# Designing a minibinder against nicotinamide-nucleotide adenylyltransferase

The site on nicotinamide-nucleotide adenylyltransferase poses a problem of mixed chemistry. Arginines, lysines and polar groups lie alongside aliphatic and aromatic side chains, so a binder has to cover nonpolar surface while compensating the charged groups it strips of water.

Target sequence: MKRAFYVGRFQPFHYGHEKILNTIAEEVDEVVIGIGSAQKSHSTRDPFTAGERVEMVLKSLENFPIRHYIIPLQDVEYNALWVPHVKSMSPKFDVAYSNNPLVIQLFTEAGIEVRRPAMHERSIYSGTAIRKSMIESKNREWTEYVPPTVAEVIDEVGGICRIKRVSGNDE

Starting binder, 84 residues: SLEELMKELARKAIRSKKSLHRFYPAKDPTDGEEILADVIVYYHKKSKTYTVDVDLDDDSVFEPVRYLVEYDPDDLENVELIEI

The predicted pose of the binder on its target:
Amino acid sequence: MKRAFYVGRFQPFHYGHEKILNTIAEEVDEVVIGIGSAQKSHSTRDPFTAGERVEMVLKSLENFPIRHYIIPLQDVEYNALWVPHVKSMSPKFDVAYSNNPLVIQLFTEAGIEVRRPAMHERSIYSGTAIRKSMIESKNREWTEYVPPTVAEVIDEVGGICRIKRVSGNDE
Amino acid sequence: SLEELMKELARKAIRSKKSLHRFYPAKDPTDGEEILADVIVYYHKKSKTYTVDVDLDDDSVFEPVRYLVEYDPDDLENVELIEI
């Protein structure tokens, strides 16, 4: 049995994240999904709480083919303590998936295998681009880039009103 | 360029005495792919200072690059960005 670790901010969870998770599901038996920067919410860059993001991920993975764990992970002050922090909060895992250079370096130095999943259509599936659409668009264009379950969570929490309000002095 | 945007956004924030946020087309330094940079200028009212955060990796759990804005109130064309 091989278990992977994969971390993102999921602000919000989107099809790019889903594609990476589908790749992971083809290569391992279980996955630990870290919700990064779990302490952040109600800002332009971080509009959603960790609990809201847990729900986005959980509902979007209802038919996911492997067992998964969803673990909120707060930031830590020292980068050298980040991997111990992840390991303390997570079920044991054998391999990490990431394209982030610092994540790759920290896991590699800790002796943990790191895999770099292919990243496709980054100009389309980007949390930054999705949040821009939520703030600036007069229609629901942003829903094209997230699973319907994510859109439902965002609507339930009044997410569009929230992000527009917290960003409203950007001009 | 991204640096030019950061300086212009900082000037606008200084003139208005408020925080400003902009999205900017940029290239990921790790692979050269087209991405959308998230640029925020913060106005810190207590210290009367401005900082700029730049984020090129939306899923990173580490702090974005932050700059202190140095400027002359009488000559905003000479804004400088000091990484902190």

All structures and outcomes described here were computed from a structural model, and although plausible, none was verified by measurement.

In the starting complex, the binder loop from D57 to F62 ran across both kinds of surface. Its D58 formed salt bridges with target R9 and R131, its D59 hydrogen-bonded to target H17, and its F62 rested among target N79, W82, L102, V103 and L106. Each design was built from, and compared with, the best one so far, called the reference. Edits always refer to the binder.

## 1. H21R+F23Q

In predicted binding, the H21R+F23Q variant was essentially unchanged. Both edits lay in the first strand, where H21 had contacted target T44 and F23 had covered target T128 and K132. Q23 made no lasting contact, but R21 lay against target T128, A129 and K132, so its long side chain may have replaced some of the lost packing. Neither edit was kept.

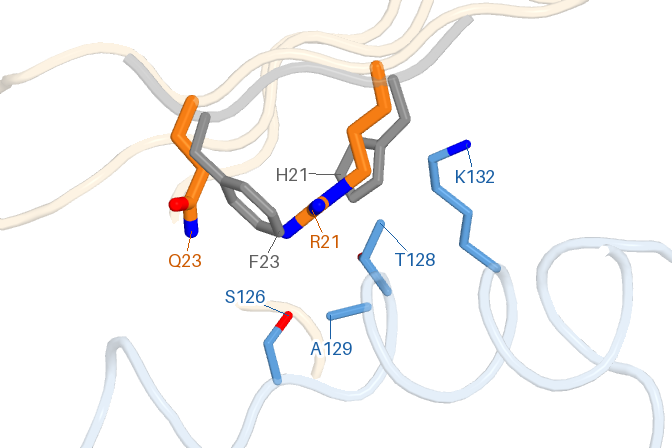
H21R+F23Q near target S126, T128, A129 and K132, with the old binder laid onto the new pose, old side chains in gray, new ones in orange and target residues in blue. Only one of the repeated predictions is pictured each time, with dashes for its possible hydrogen bonds; the description keeps to bonds found in a majority of the models.

## 2. D28E+S60K

Carrying D28E+S60K, the binder was predicted to be weaker than the reference. In the first strand, E28 preserved the salt bridge to target R122. In the loop, K60 gave up the serine's hydrogen bond to target N100 and made a backbone hydrogen bond to target R9, while binder D59 lost its bond to the R9 backbone and binder V61 left target W82. A disturbed loop seems the likelier cause, although the edits were not separated. Both were dropped.

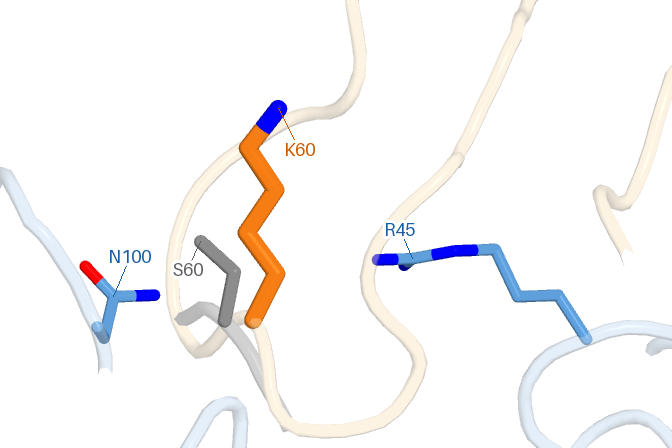
S60K shown with target R45 and N100.

## 3. F23K+V61S

With F23K+V61S swapped in, the modelled binder ended up binding much like the reference. K23 only grazed the target, losing the ring's contacts with target T128 and K132. In the loop, S61 exchanged valine's packing against target G36 and W82 for hydrogen bonds to target S37 and D75. The binder also moved, breaking the bridge from its D28 to target R122 and bringing its S19 to target K132 and E136. New polar contacts may have balanced the losses. The reference stayed.

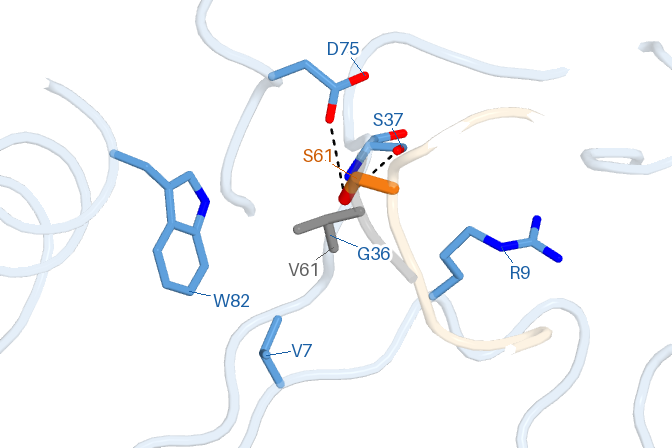
V61S among target V7, R9, G36, S37, D75 and W82.

## 4. D28R+E63V

When D28R+E63V was introduced into the reference, predicted binding was weakened. R28 put a positive charge beside target R122, where aspartate had formed a salt bridge. The loop edit E63V removed an acid from near target D75, but the valine found no steady partner. The binder shifted, and its D59 lost contact with target G8 and the R9 backbone. The new repulsion plausibly outweighed the one relieved, and the pair was discarded.

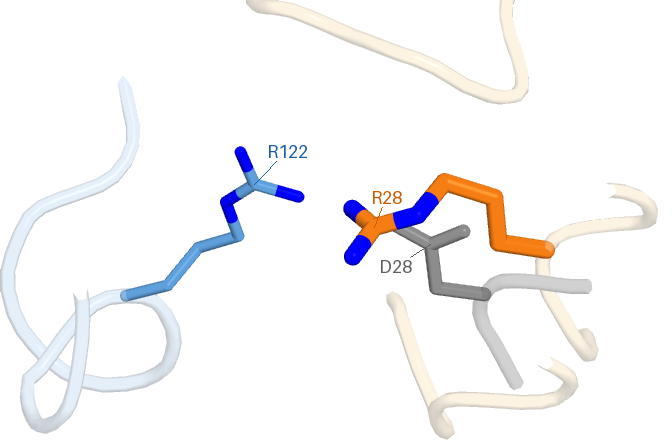
D28R beside target R122.

## 5. S16K+S19N

Within the binder, S16K+S19N increased the computed affinity for the target. In the first helix, S16 had made no steady contact, and K16 merely brushed target D170. In the following loop, N19 lost the serine's faint contact with that same residue. Elsewhere, binder D58 gained hydrogen bonds to the backbone of target G127 and T128. Those may have helped, but contacts at the edited positions did not explain the gain. This design became the reference.

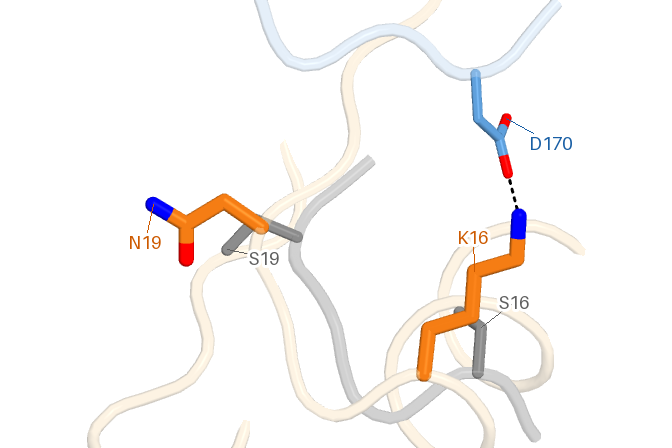
S16K+S19N shown with target D170.

## 6. K18Q+D31F

For K18Q+D31F, predicted affinity was similar to that of the reference. Loop position 18 only skimmed the target's C-terminal tail, before and after. In another loop, F31 traded a salt bridge with target R122 for packing against target N99, M119 and R122, and binder D55 gained a bridge to target R9. An aromatic ring can lie along an arginine, so the exchange may have been roughly even. The edits were not retained.

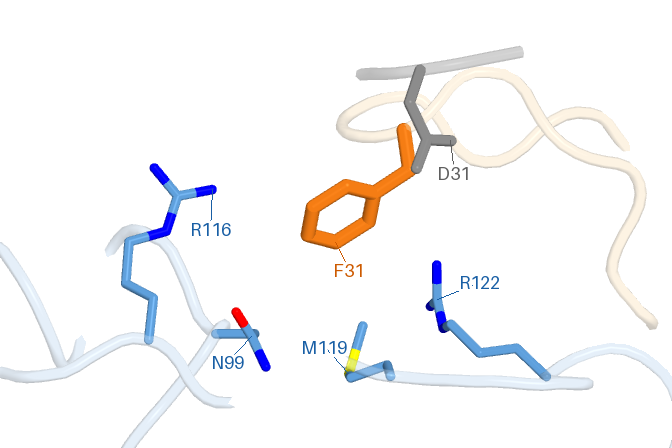
D31F with target N99, R116, M119 and R122.

## 7. F23Y+E33R

As for modelled binding, the F23Y+E33R variant was about the same. Y23 still covered target T128 and K132, though no longer I135. In the second strand, E33 had bridged to target R122, whereas R33 brought a like charge near it and hydrogen-bonded to the backbone of target M119. That bond may have offset the repulsion, so charge alone was a poor guide here. The reference was unchanged.

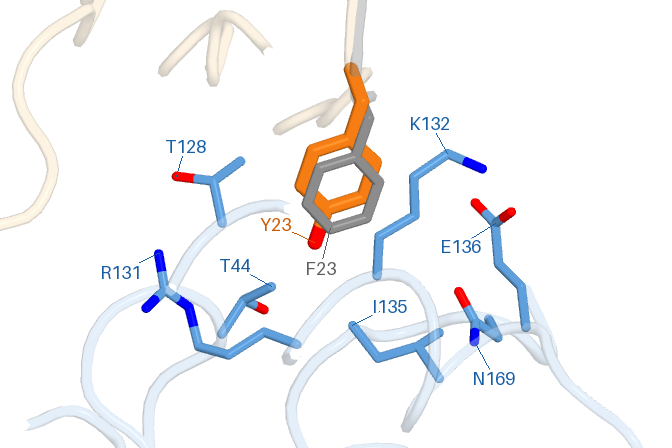
F23Y with nearby target residues, including T128, K132 and I135.

## 8. K12Y+D59E

Carrying K12Y+D59E, the binder was expected to bind no differently from the reference. Helix position 12 had no stable contact in either form. In the loop, E59 kept the hydrogen bonds to target H17 and the R9 backbone, losing only the packing against target G8. This position apparently had room for a longer acid. Neither edit was carried forward.

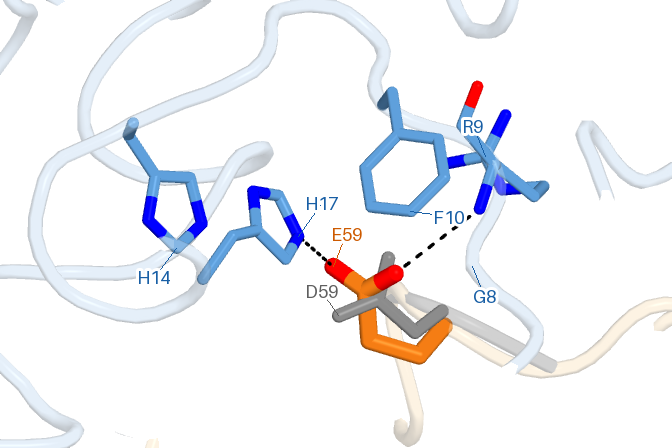
D59E with target G8, R9, F10, H14 and H17.

## 9. T30N+L56F

Swapping in T30N+L56F gave a stronger predicted binder. Neither loop residue had held a steady contact in the reference. N30 now rested on target P101, and F56 lightly touched target R122. Binder D38 gained a salt bridge to target R45, while binder E63 lost both its bridge to target K40 and its proximity to target D75. The added packing may have contributed, but neither edit could be credited alone. Both entered the reference.

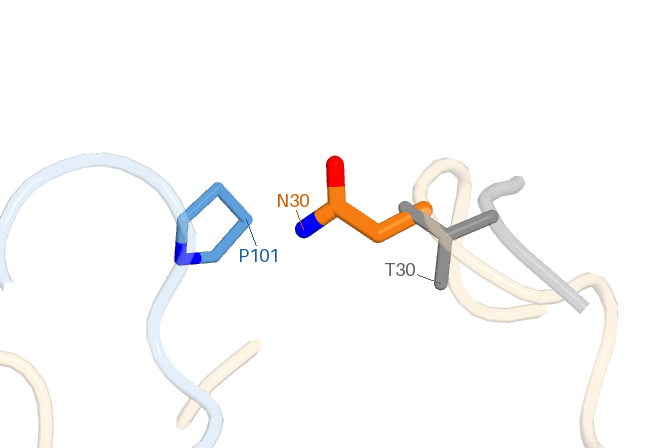
T30N beside target P101.

## 10. F23A+V61P

Introducing F23A+V61P into the reference improved computed binding. A23 kept only target K132 from the ring's former contacts, while binder H21 reached target I135 and binder I40 met target T44. Where V61 had touched target G36 and W82, P61 nestled against target V7, W82 and V103. Proline offers a compact nonpolar ring and restricts the backbone, which may have suited this hydrophobic patch, although its effect was not isolated. This design became the reference.

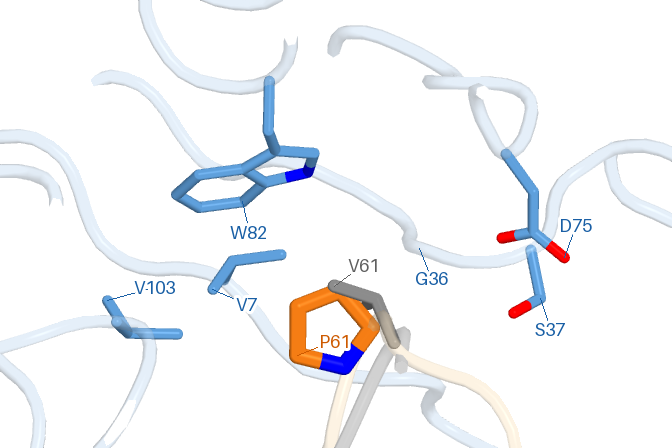
V61P among target V7, G36, S37, D75, W82 and V103.

## 11. H21E+I35D

The H21E+I35D change greatly decreased the binder's predicted affinity. H21 had lain against target T44 and I135, and I35, in the second strand, against target R122. Neither acid held a contact. The binder was displaced, separating its D28 from target R122 and its N30 from target P101. These positions seem to have supplied packing that a carboxylate could not replace, even near an arginine. The edits were rejected.

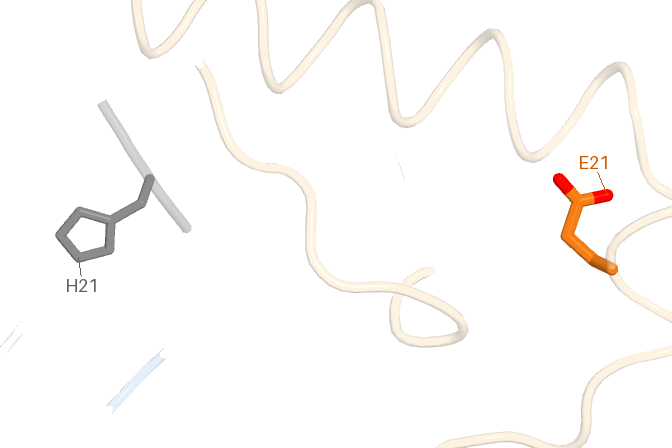
H21E with the old binder laid onto the new pose and no target residue close enough to be drawn.

## 12. L9I+D28N

For L9I+D28N, computed affinity was lower than that of the reference. Helix position 9 made no steady contact with either side chain. N28 lost the salt bridge and only brushed target R122. Because asparagine is close to aspartate in size but neutral, the result suggests that charge mattered here, though an effect of L9I on the binder's fold could not be excluded. The reference stood.

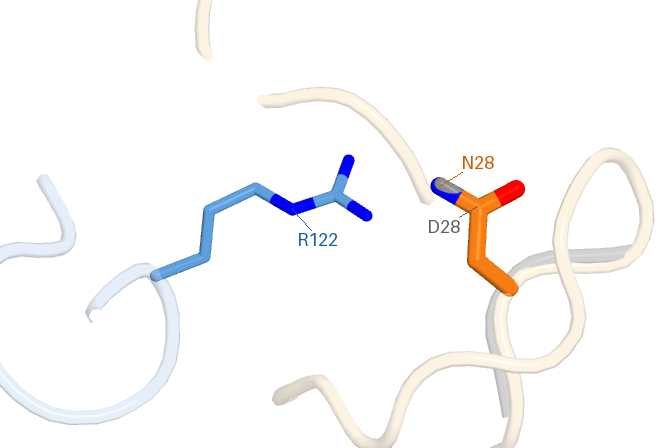
D28N beside target R122.

## 13. D28W+S60Q

In predicted binding, the D28W+S60Q variant was severely impaired. W28 spread over target N100, P101 and R122 in place of the salt bridge, and binder N30 lost its contact with P101. Q60 made only glancing contacts and lacked the serine's hydrogen bond to target N100. Extra bulk appears to have been a poor substitute for these polar interactions. Neither edit was kept.

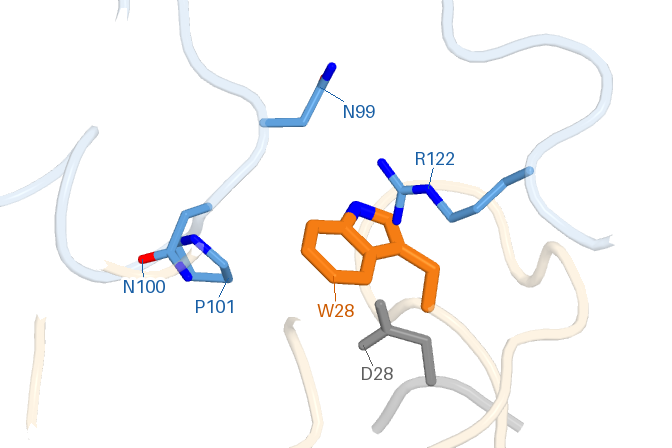
D28W with target N99, N100, P101 and R122.

## 14. L9E+A37G

Carrying L9E+A37G, the binder was predicted to be far weaker than the reference. L9 had held no target contact, A37 in the second strand had only grazed target T128, and neither replacement engaged the target. Yet the binder repositioned, losing contacts with target A129, K132 and I135. The cause was probably indirect: a charge in place of a helix leucine, or a flexible glycine in a strand, could unsettle the fold. Both edits were dropped.

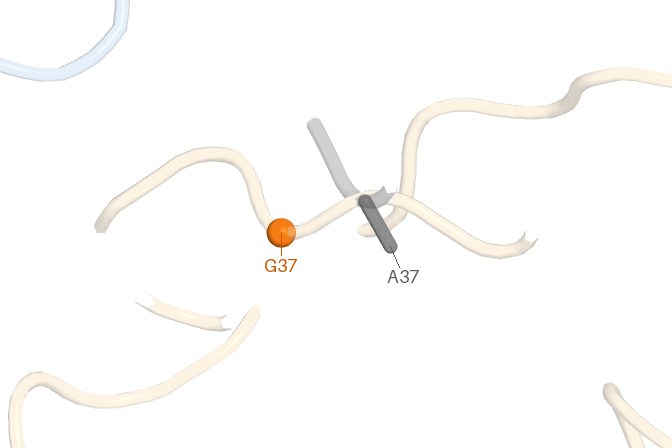
A37G, with no target residue near enough to be drawn.

## 15. D55E+L76P

With D55E+L76P swapped in, the modelled binder ended up much weaker. In the third strand, E55 retained the packing and salt bridge with target R45, and loop position 76 remained without a steady contact. The binder nevertheless moved, and its H21 and A23 lost their partners. Local contacts did not explain this; the proline may have distorted the scaffold, or the longer acid may have nudged it. The pair was discarded.

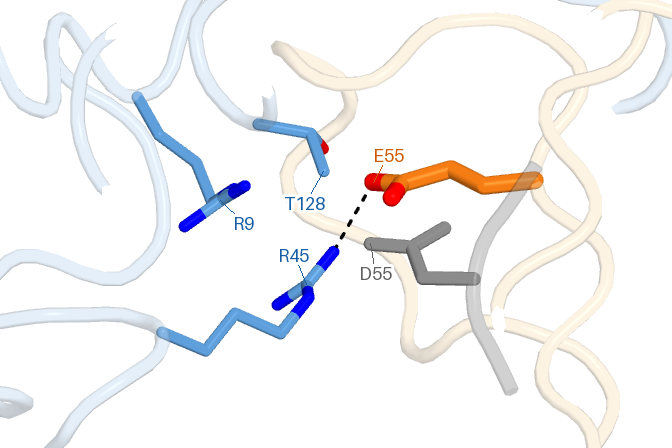
D55E with target R9, R45 and T128.

## 16. K18Y+F62V

When K18Y+F62V was introduced, predicted binding was greatly weakened. The binder could not be placed reliably, so its new contacts were unknown. In the reference, K18 had scarcely reached target D170, whereas F62 had sat against target W82, L102, V103 and L106. Losing that large ring is the likelier explanation, though it was not tested alone. The reference was retained.

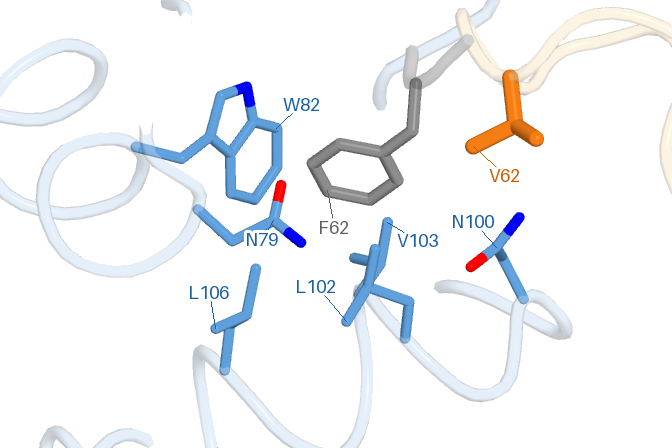
F62V with target N79, W82, N100, L102, V103 and L106.

## The best design and what the target favors

Design 10 was the best overall, carrying S16K+S19N+F23A+T30N+L56F+V61P. It was predicted to bind far better than the start, with a confidently modelled interface.

Final sequence: SLEELMKELARKAIRKKKNLHRAYPAKDPNDGEEILADVIVYYHKKSKTYTVDVDFDDDSPFEPVRYLVEYDPDDLENVELIEI

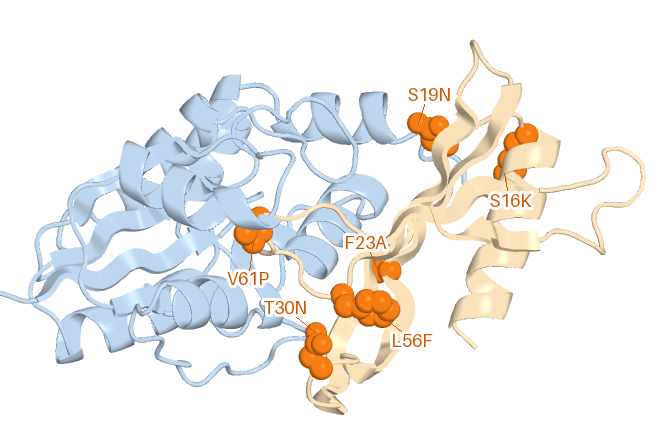
The whole final complex, with the target in pale blue, the binder in pale orange and side chains that differ from the start as orange spheres.

The predictions favor a binder loop that is polar at one end and hydrophobic at the other. At the polar end, binder D58, never itself edited, paired with target R9 and R131, either acid at 59 served target H17, and binder D57 and a small S60 hydrogen-bonded to target N100. At the other end, a compact proline at 61 and an aromatic ring at 62 fitted the patch around target W82 and V103.

Around that loop, they favor aspartates at binder positions 28, 38 and 55, facing target R122, R131 and R45 respectively, with packing from binder H21, N30 and I35. Binder positions 23, 31 and 33 were more forgiving. Because edits came in pairs, the cautions are provisional: avoid removing the charge at 28, enlarging 60, shrinking 62, placing acids at 21 and 35, or risking the fold with charge, glycine or proline in the supporting scaffold.